The target is an archaeal nicotinamide-nucleotide adenylyltransferase.

Target sequence: MSGGLFIGRFQPFHLGHLEAVKFILSKEPAVIIAVGSAQYSHTPENPFTAGERVEIIQRTLRGSGIDLTRCSIIPVPDIGEHRLWVSRVISFCPPFKKVYSNNGLVKILFEEAGFDVEPVPFFNRQVYVATEIRKMMATGGGWRTLLHPSAVEYLESIDCERRLAIIMKEAGPDR

Starting binder: MTIFQKKVESLDRKELQDFLSRLTVSLWRKGEISTSTAFDYSELIFFFQYNWGDGSREYLKELFR

This is the structural model for those sequences.
């Protein structure tokens, strides 16, 4: 018996990700939430540590009434040899046969490795794009409605807006 | 105009998504972009498939510069 794989960086985990997890659990006994690029933090692409990302995910799942005994949250560091990346994910995770993703990189790489990759539903025209959420955090924008309230509470407790503003200022303007 | 620019301007949305997704994997395999960058590009490519507007083609061109 295996669960379905849901892999992302979750920088941060947002309500779109929550809907994907709910969908997977409607079809699978368990979900493996693999948190990629786990070794990085405090950069524009990866502002939050793996521990912070796990906390955000746990708060979101628990606050949504999801049975956490059906969820594995597994940090997976990148590997320097990119051709071994899928093998790295497989070696860190419990067994899985099916991958759930709308991400083109995930689809191409896991299908080449012989896995079935199923898309997840896309329910909301609101922008659930982690890149844009990070920009909103840096500018005091409307990011709070895109995340679960329990995750927002945690993110406020670590002053995420200040962190993102400093990180983005040091990196220079982006589009 | 480069081959890339011609494709971004001439391909329909589905064809463009496929092209940019495969380009992202190619750049990542060559070590020209990080894994984090490849994930972000792939997320944005998917986003624009469903949220297309004026400037989307230009944004995608700038993304790959």
């Amino acid at each position: 018996m295996s669960g379905g794989l849901f892999i992302g960086r979750f920088q941060p985990f947002h309500l779109g990700h929550l809907e994907a997890v709910k969908f997977i659990l409607s079809k699978e006994p368990a979900v493996i939430i693999a948190v990629g690029s786990a070794q990085y933090s405090h950069t524009p692409e990866n502002p939050f540590t793996a521990g912070e990302r796990v906390e955000i995910i746990q708060r979101t799942l628990r606050g949504s009434g999801i049975d956490l005994t059906r969820c594995s949250i597994i940090p997976v560091p990148d590997i320097g040899e990119h051709r071994l990346w899928v093998s790295r994910v497989i070696s860190f995770c419990p067994p899985f046969k099916k991958v759930y993703s709308n991400n083109g990189l995930v689809k191409i790489l896991f299908e080449e490795a012989g896995f079935d990759v199923e898309p997840v539903p896309f329910f909301n025209r609101q922008v659930y794009v982690a890149t844009e959420i990070r920009k909103m955090m840096a500018t005091g924008g409307g990011w709070r409605t895109l995340l679960h309230p329990s995750a927002v509470e945690y993110l406020e407790s670590i002053d995420c807006e200040r962190r993102l503003a400093i990180i983005m200022k040091e990196a220079g303007p982006d589009r | 105009m480069t081959i890339f620019q011609k494709k971004v301007e001439s391909l329909d949305r589905k064809e463009l998504q496929d092209f940019l997704s495969r380009l992202t994997v190619s750049l990542w395999r060559k070590g020209e972009i990080s894994t984090s960058t490849a994930f972000d590009y792939s997320e944005l490519i998917f986003f624009f498939q469903y949220n297309w507007g004026d400037g989307s083609r230009e944004y995608l061109k700038e993304l790959f510069r």

Every structure and binding outcome here comes from prediction, and nothing has been measured.

The first variant is F47Y, on binder helix 3, where F47 rests against the target's V127 and V129. Adding this swap should make binding about the same. Y47 sits against the same valines, so the ring probably does the work and the hydroxyl adds little. The starting design stays the parent.

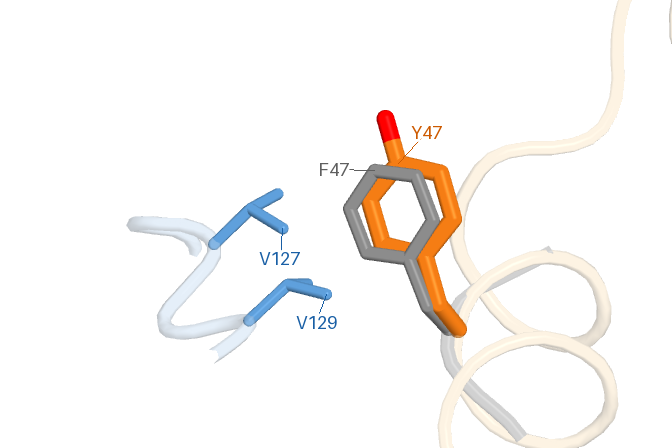
F47Y beside target V127 and V129, with the old side chain gray, the new one orange and target residues blue. Each close-up shows one of several predicted models, with close polar atoms joined by dashes; the text counts only contacts that most of the models share.

E62D shortens an acid on helix 4 that has no lasting contact with the target. The predicted result is parity with the parent. D62 makes no lasting contact either, as you might expect when the charge is unchanged and the position is outside the interface. E62 stays.

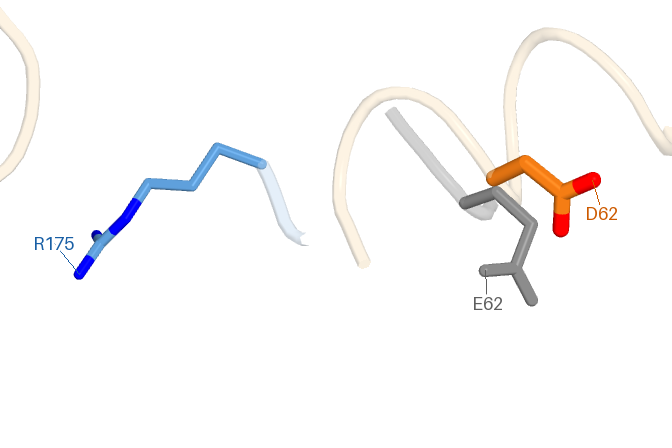
E62D, with target R175 drawn.

N51R changes a loop residue that only grazes target F122 and R125. On the target, the prediction is a probable wash. R51 lies against V127 and forms a salt bridge with E132, while binder F47 takes over from F46 at target F122 and binder F39 loses its contact with R9. The gains and losses may cancel, and the swap is dropped.

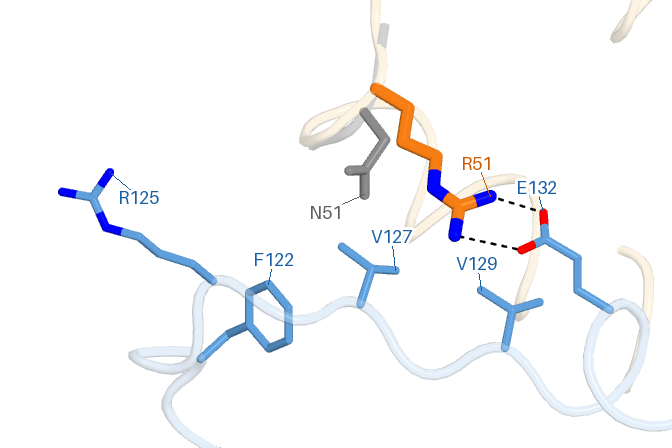
N51R among target F122, R125, V127, V129 and E132.

V25I, E43R and N51L come together. V25, on helix 2, touches target L105 and I108. E43, on helix 3, lies against V129 and hydrogen-bonds to the backbone of A130, and N51 is marginal. Adding these swaps should make binding much weaker. The binder can't be placed reliably, so there are no new contacts to read. Reversing the charge at 43 is a plausible suspect, but no swap is isolated, and none is kept.

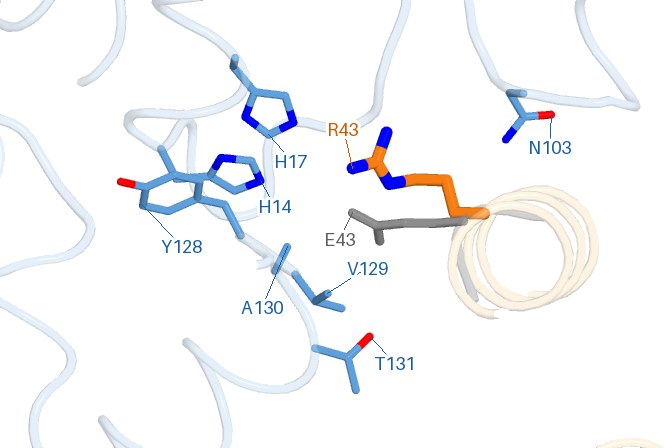
E43R with target H14, H17, N103 and Y128 through T131.

S42V replaces a helix 3 serine that hydrogen-bonds to the backbone of target L105. The predicted result is a loss relative to the parent. V42 touches N103 and G104 but has no hydroxyl to make that bond. Binder A38 also loses L105, and F39 loses its backbone hydrogen bond to N103. A small polar group seems to suit this spot against the target's main chain, so S42 stays.

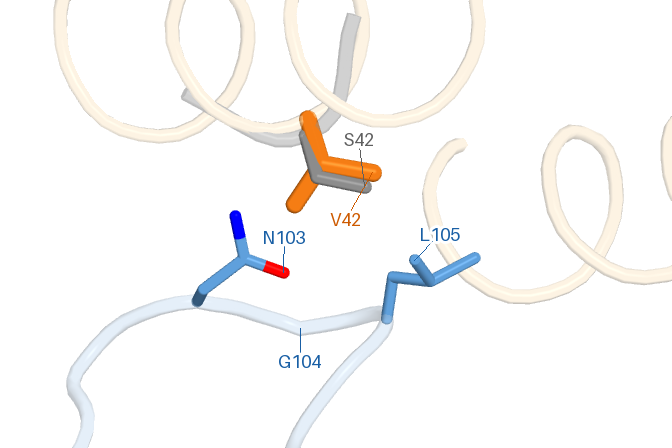
S42V next to target N103, G104 and L105.

V25L enlarges the side chain that meets target L105 and I108. The prediction is a probable impairment. L25 reaches the same partners, but binder A38 comes away from L105, and F39 no longer rests against R9 or N103. My guess is that the extra bulk nudges neighboring helix 3 out of its seat. The parent keeps valine.

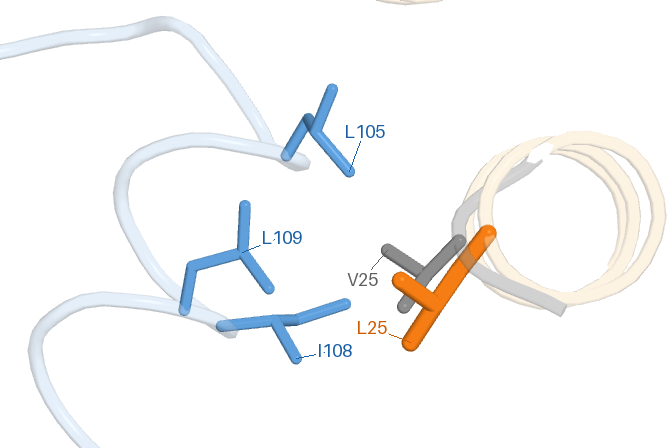
V25L facing target L105, I108 and L109.

T35L is on helix 3, where the threonine touches target D78. Adding it should make binding tighter. L35 lies against W85 instead, and the broad face of a tryptophan is a natural partner for leucine. That hydrophobic contact apparently outweighs the cost to binder W28, which loses its contact with L105 and a backbone hydrogen bond to H82. This variant becomes the parent.

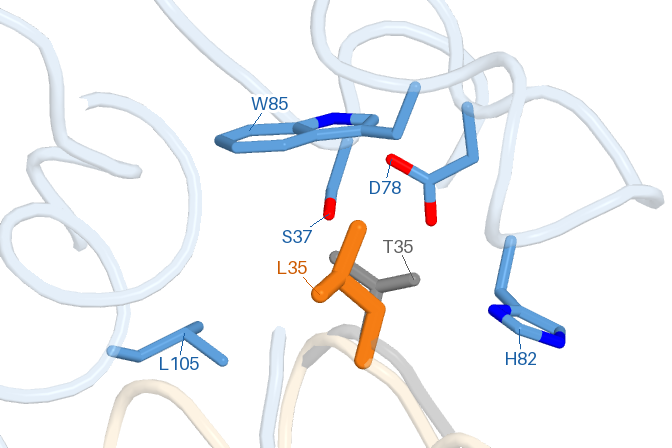
T35L with target S37, D78, H82, W85 and L105.

S21N alters a helix 2 residue that sits against target G104. The computed result is parity with the new parent. N21 meets the same glycine without adding a hydrogen bond, and binder F39 loses contact with R9. Either small polar residue seems acceptable here, and the parent is unchanged.

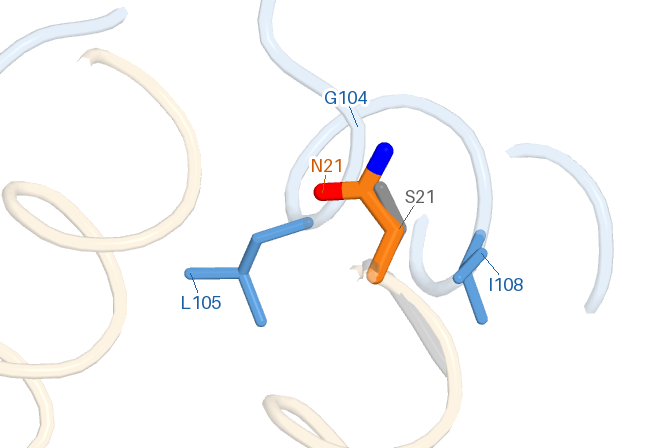
S21N near target G104, L105 and I108.

The next variant combines F39Y, D40N and Y59E. On helix 3, F39 nestles among target R9, W85, N103, L105 and V106, with a backbone hydrogen bond to N103, and D40 forms salt bridges with R9 and R134. Y59, on helix 4, just brushes E132. The prediction is a probable impairment, and a large one.

Y39 keeps R9, W85 and L105 but loses N103 and V106. N40 hydrogen-bonds to R9, T131 and R134 without the charge pairing, and E59 has no lasting partner. Binder S36 also loses its bond to S37 and rearranges against R9. A hydroxyl in a largely hydrophobic pocket and a neutralized acid between arginines could each hurt, but their effects can't be separated. All three swaps are discarded.

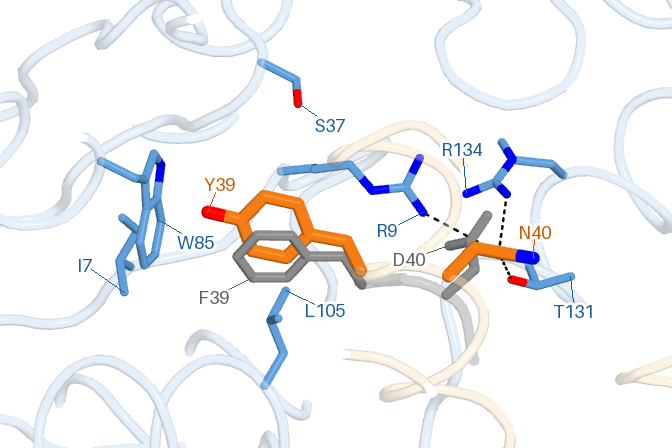
F39Y and D40N with target I7, R9, S37, W85, L105, T131 and R134.

Y50E trades a helix 3 ring that leans on target F122 for an acid. Adding it should leave binding about where it is. E50 still touches F122, and binder W28 regains its backbone hydrogen bond to H82. The aromatic pairing appears dispensable, though the parent retains Y50.

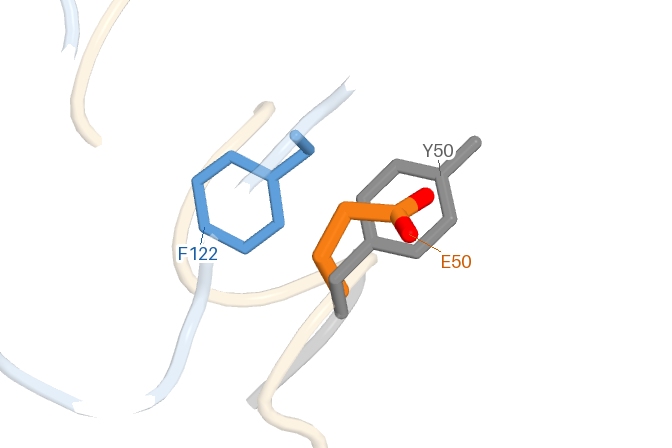
Y50E beside target F122.

E43P replaces the glutamate that contacts target V129 and the A130 backbone. The predicted result is a large loss relative to the parent. P43 gives up both and only skims N103, while binder S36 loses its bond to S37 and A38 loses L105. New contacts from binder W28 to H82, L35 to L105 and S42 to N103 don't compensate. Proline has no backbone NH, so it probably distorts the main binding helix as well as removing the acid. It isn't kept.

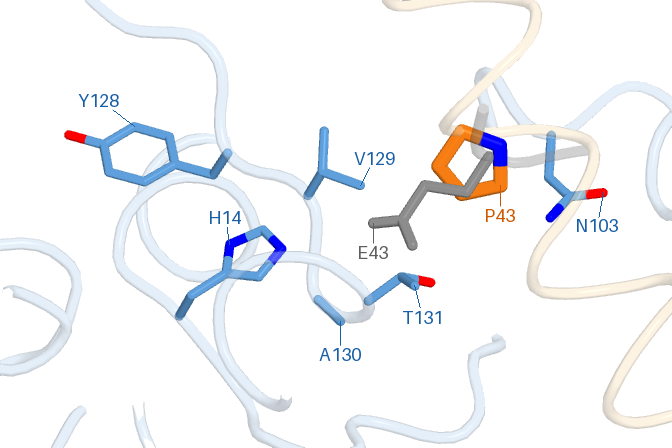
E43P with target H14, N103 and Y128 through T131.

F4V, S36A and F46P are tried together. F4, on helix 1, has no regular target contact. S36 sits against target R9, makes a backbone hydrogen bond with it, and also bonds to S37 and N46. F46 lies against N102 and F122. The prediction is a probable impairment.

V4 stays out of the interface, A36 trades the whole polar network for a contact with E45, and P46 hardly reaches its former partners. Binder S42 picks up contacts with N103 and G104, while A38 loses L105. The missing serine hydroxyl and another proline in helix 3 are both reasonable explanations. The parent stands.

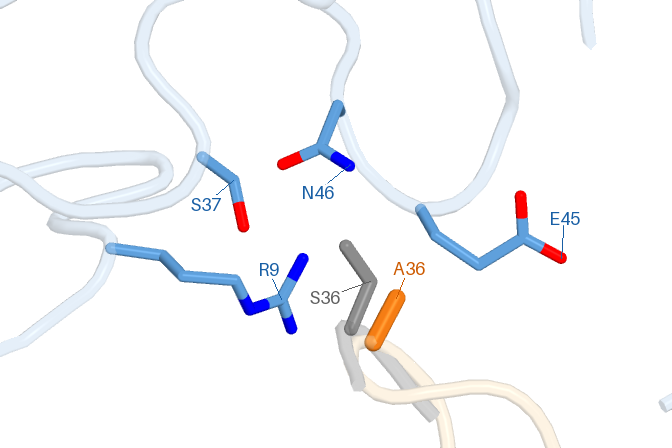
S36A among target R9, S37, E45 and N46.

S21N returns, this time with E43D and Q49S. S21 touches target G104, E43 meets V129 and the A130 backbone, and Q49, on helix 3, has no consistent partner. Adding these swaps should make binding tighter.

N21 stays at G104 and S49 remains free, while D43 now hydrogen-bonds to N103. Binder L44 settles against V129 and T131, and L35 gains L105 as A38 loses it. The shorter acid may let helix 3 sit more snugly. Since S21N alone made little difference, E43D is the likeliest contributor, but it isn't isolated. All three swaps go into the new parent.

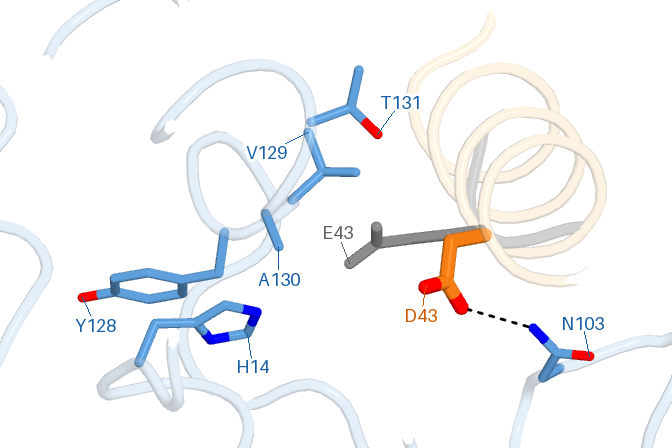
E43D with target H14, N103 and Y128 through T131.

Y41T, F46A and F47Y all fall on helix 3. Y41 makes no sustained target contact, F46 covers target N102 and F122, and F47 now lies against Q126 and V129. The computed result is parity with the parent. T41 stays free, A46 is only just within reach of its old partners, Y47 meets V127 and V129, and binder S42 loses its bond to the L105 backbone. The ring at 46 looks optional in this setting, as does that bond when the serine itself remains. Nothing is carried forward.

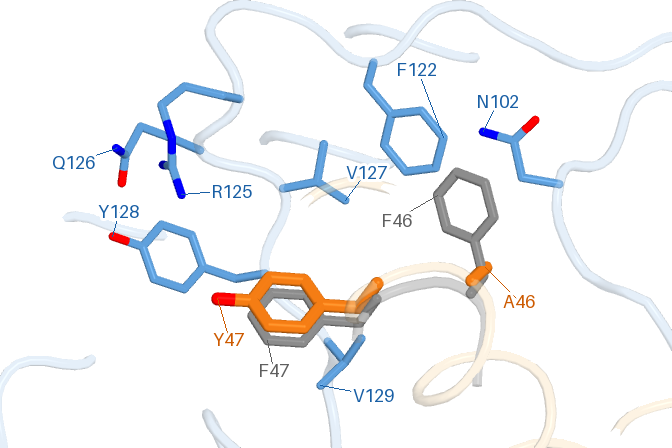
F47Y and F46A with target N102, F122 and R125 through V129.

F46A and F47Y are then paired with L44I, at the helix 3 leucine that contacts target V129 and T131. The prediction is a probable wash. I44 makes only faint contact with those residues, A46 touches N102, and Y47 again meets V127 and V129. Binder D40 stays near T131 without its hydrogen bond, and Y59 gains one to E132. Alanine is tolerated again at 46, which suggests that losing the ring was not the main trouble in the F46P variant. The parent stays as it is.

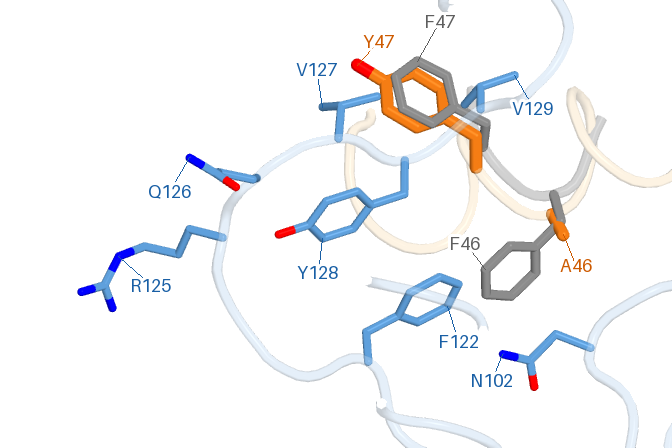
F47Y and F46A, from the L44I variant, with target N102, F122 and R125 through V129.

Another variant combines L35Y, F39W and L63K. L35 lies against target W85 and L105. F39 shares those partners, touches N103 and V106, and makes its backbone hydrogen bond with N103. L63, on helix 4, has no stable contact. Adding these swaps should make binding much weaker.

Y35 keeps its partners, reaches D78 and hydrogen-bonds to W85. W39, however, leaves W85 and L105 for I7, G8 and R9, and loses the bond to N103. K63 ends up near the like-charged target K135. Further along the interface, binder S36 loses S37, L44 loses T131 and F47 loses Q126. Crowding by the larger rings is a plausible cause, possibly helped by charge repulsion, but the blame can't be divided. These swaps are dropped.

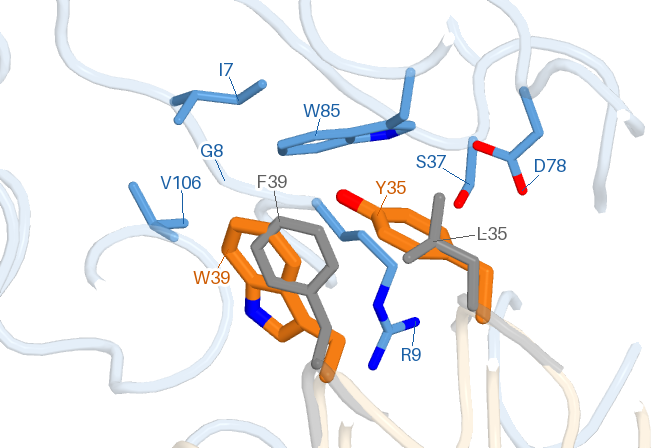
F39W and L35Y with target I7, G8, R9, S37, D78, W85 and V106.

The best design overall carries S21N, T35L, E43D and Q49S. It is predicted to bind far better than the start, with a confidently modelled interface.

Final binder: MTIFQKKVESLDRKELQDFLNRLTVSLWRKGEISLSTAFDYSDLIFFFSYNWGDGSREYLKELFR

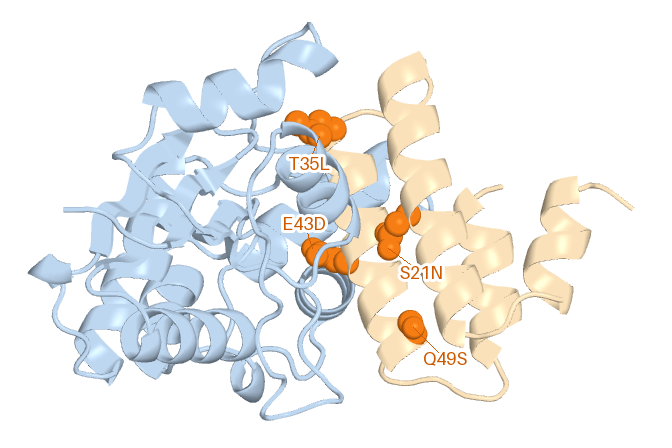
The final complex, with the target pale blue, the binder pale orange and side chains that differ from the start as orange spheres.

For this target, the predictions favor an unbroken helix 3, supported by helix 2, with well-fitted hydrophobic side chains around the target's W85 and L105. That means leucine at binder position 35, phenylalanine at 39 and a compact valine at 25. Binder W28 lies against H82, W85 and L109, and R29 pairs with E112, though neither was varied.

The favored polar positions are serine at 36 for the target's R9, S37 and N46, aspartate at 40 between R9 and R134, serine at 42 by the L105 backbone, and an acid at 43, where aspartate bonds to N103 in the best design. The evidence for 36, 39, 40 and aspartate at 43 comes from combined swaps, so it is less direct. Binder L44 and F47 cover the area around target V129, while positions 21, 44, 46, 47, 50 and 51 all accepted a substitution with little predicted change.

The predictions argue against proline in helix 3, leucine at 25 and valine at 42. More tentatively, they disfavor larger rings at 35 and 39, losing the hydroxyl at 36, and removing or reversing the negative charge at 40 or 43.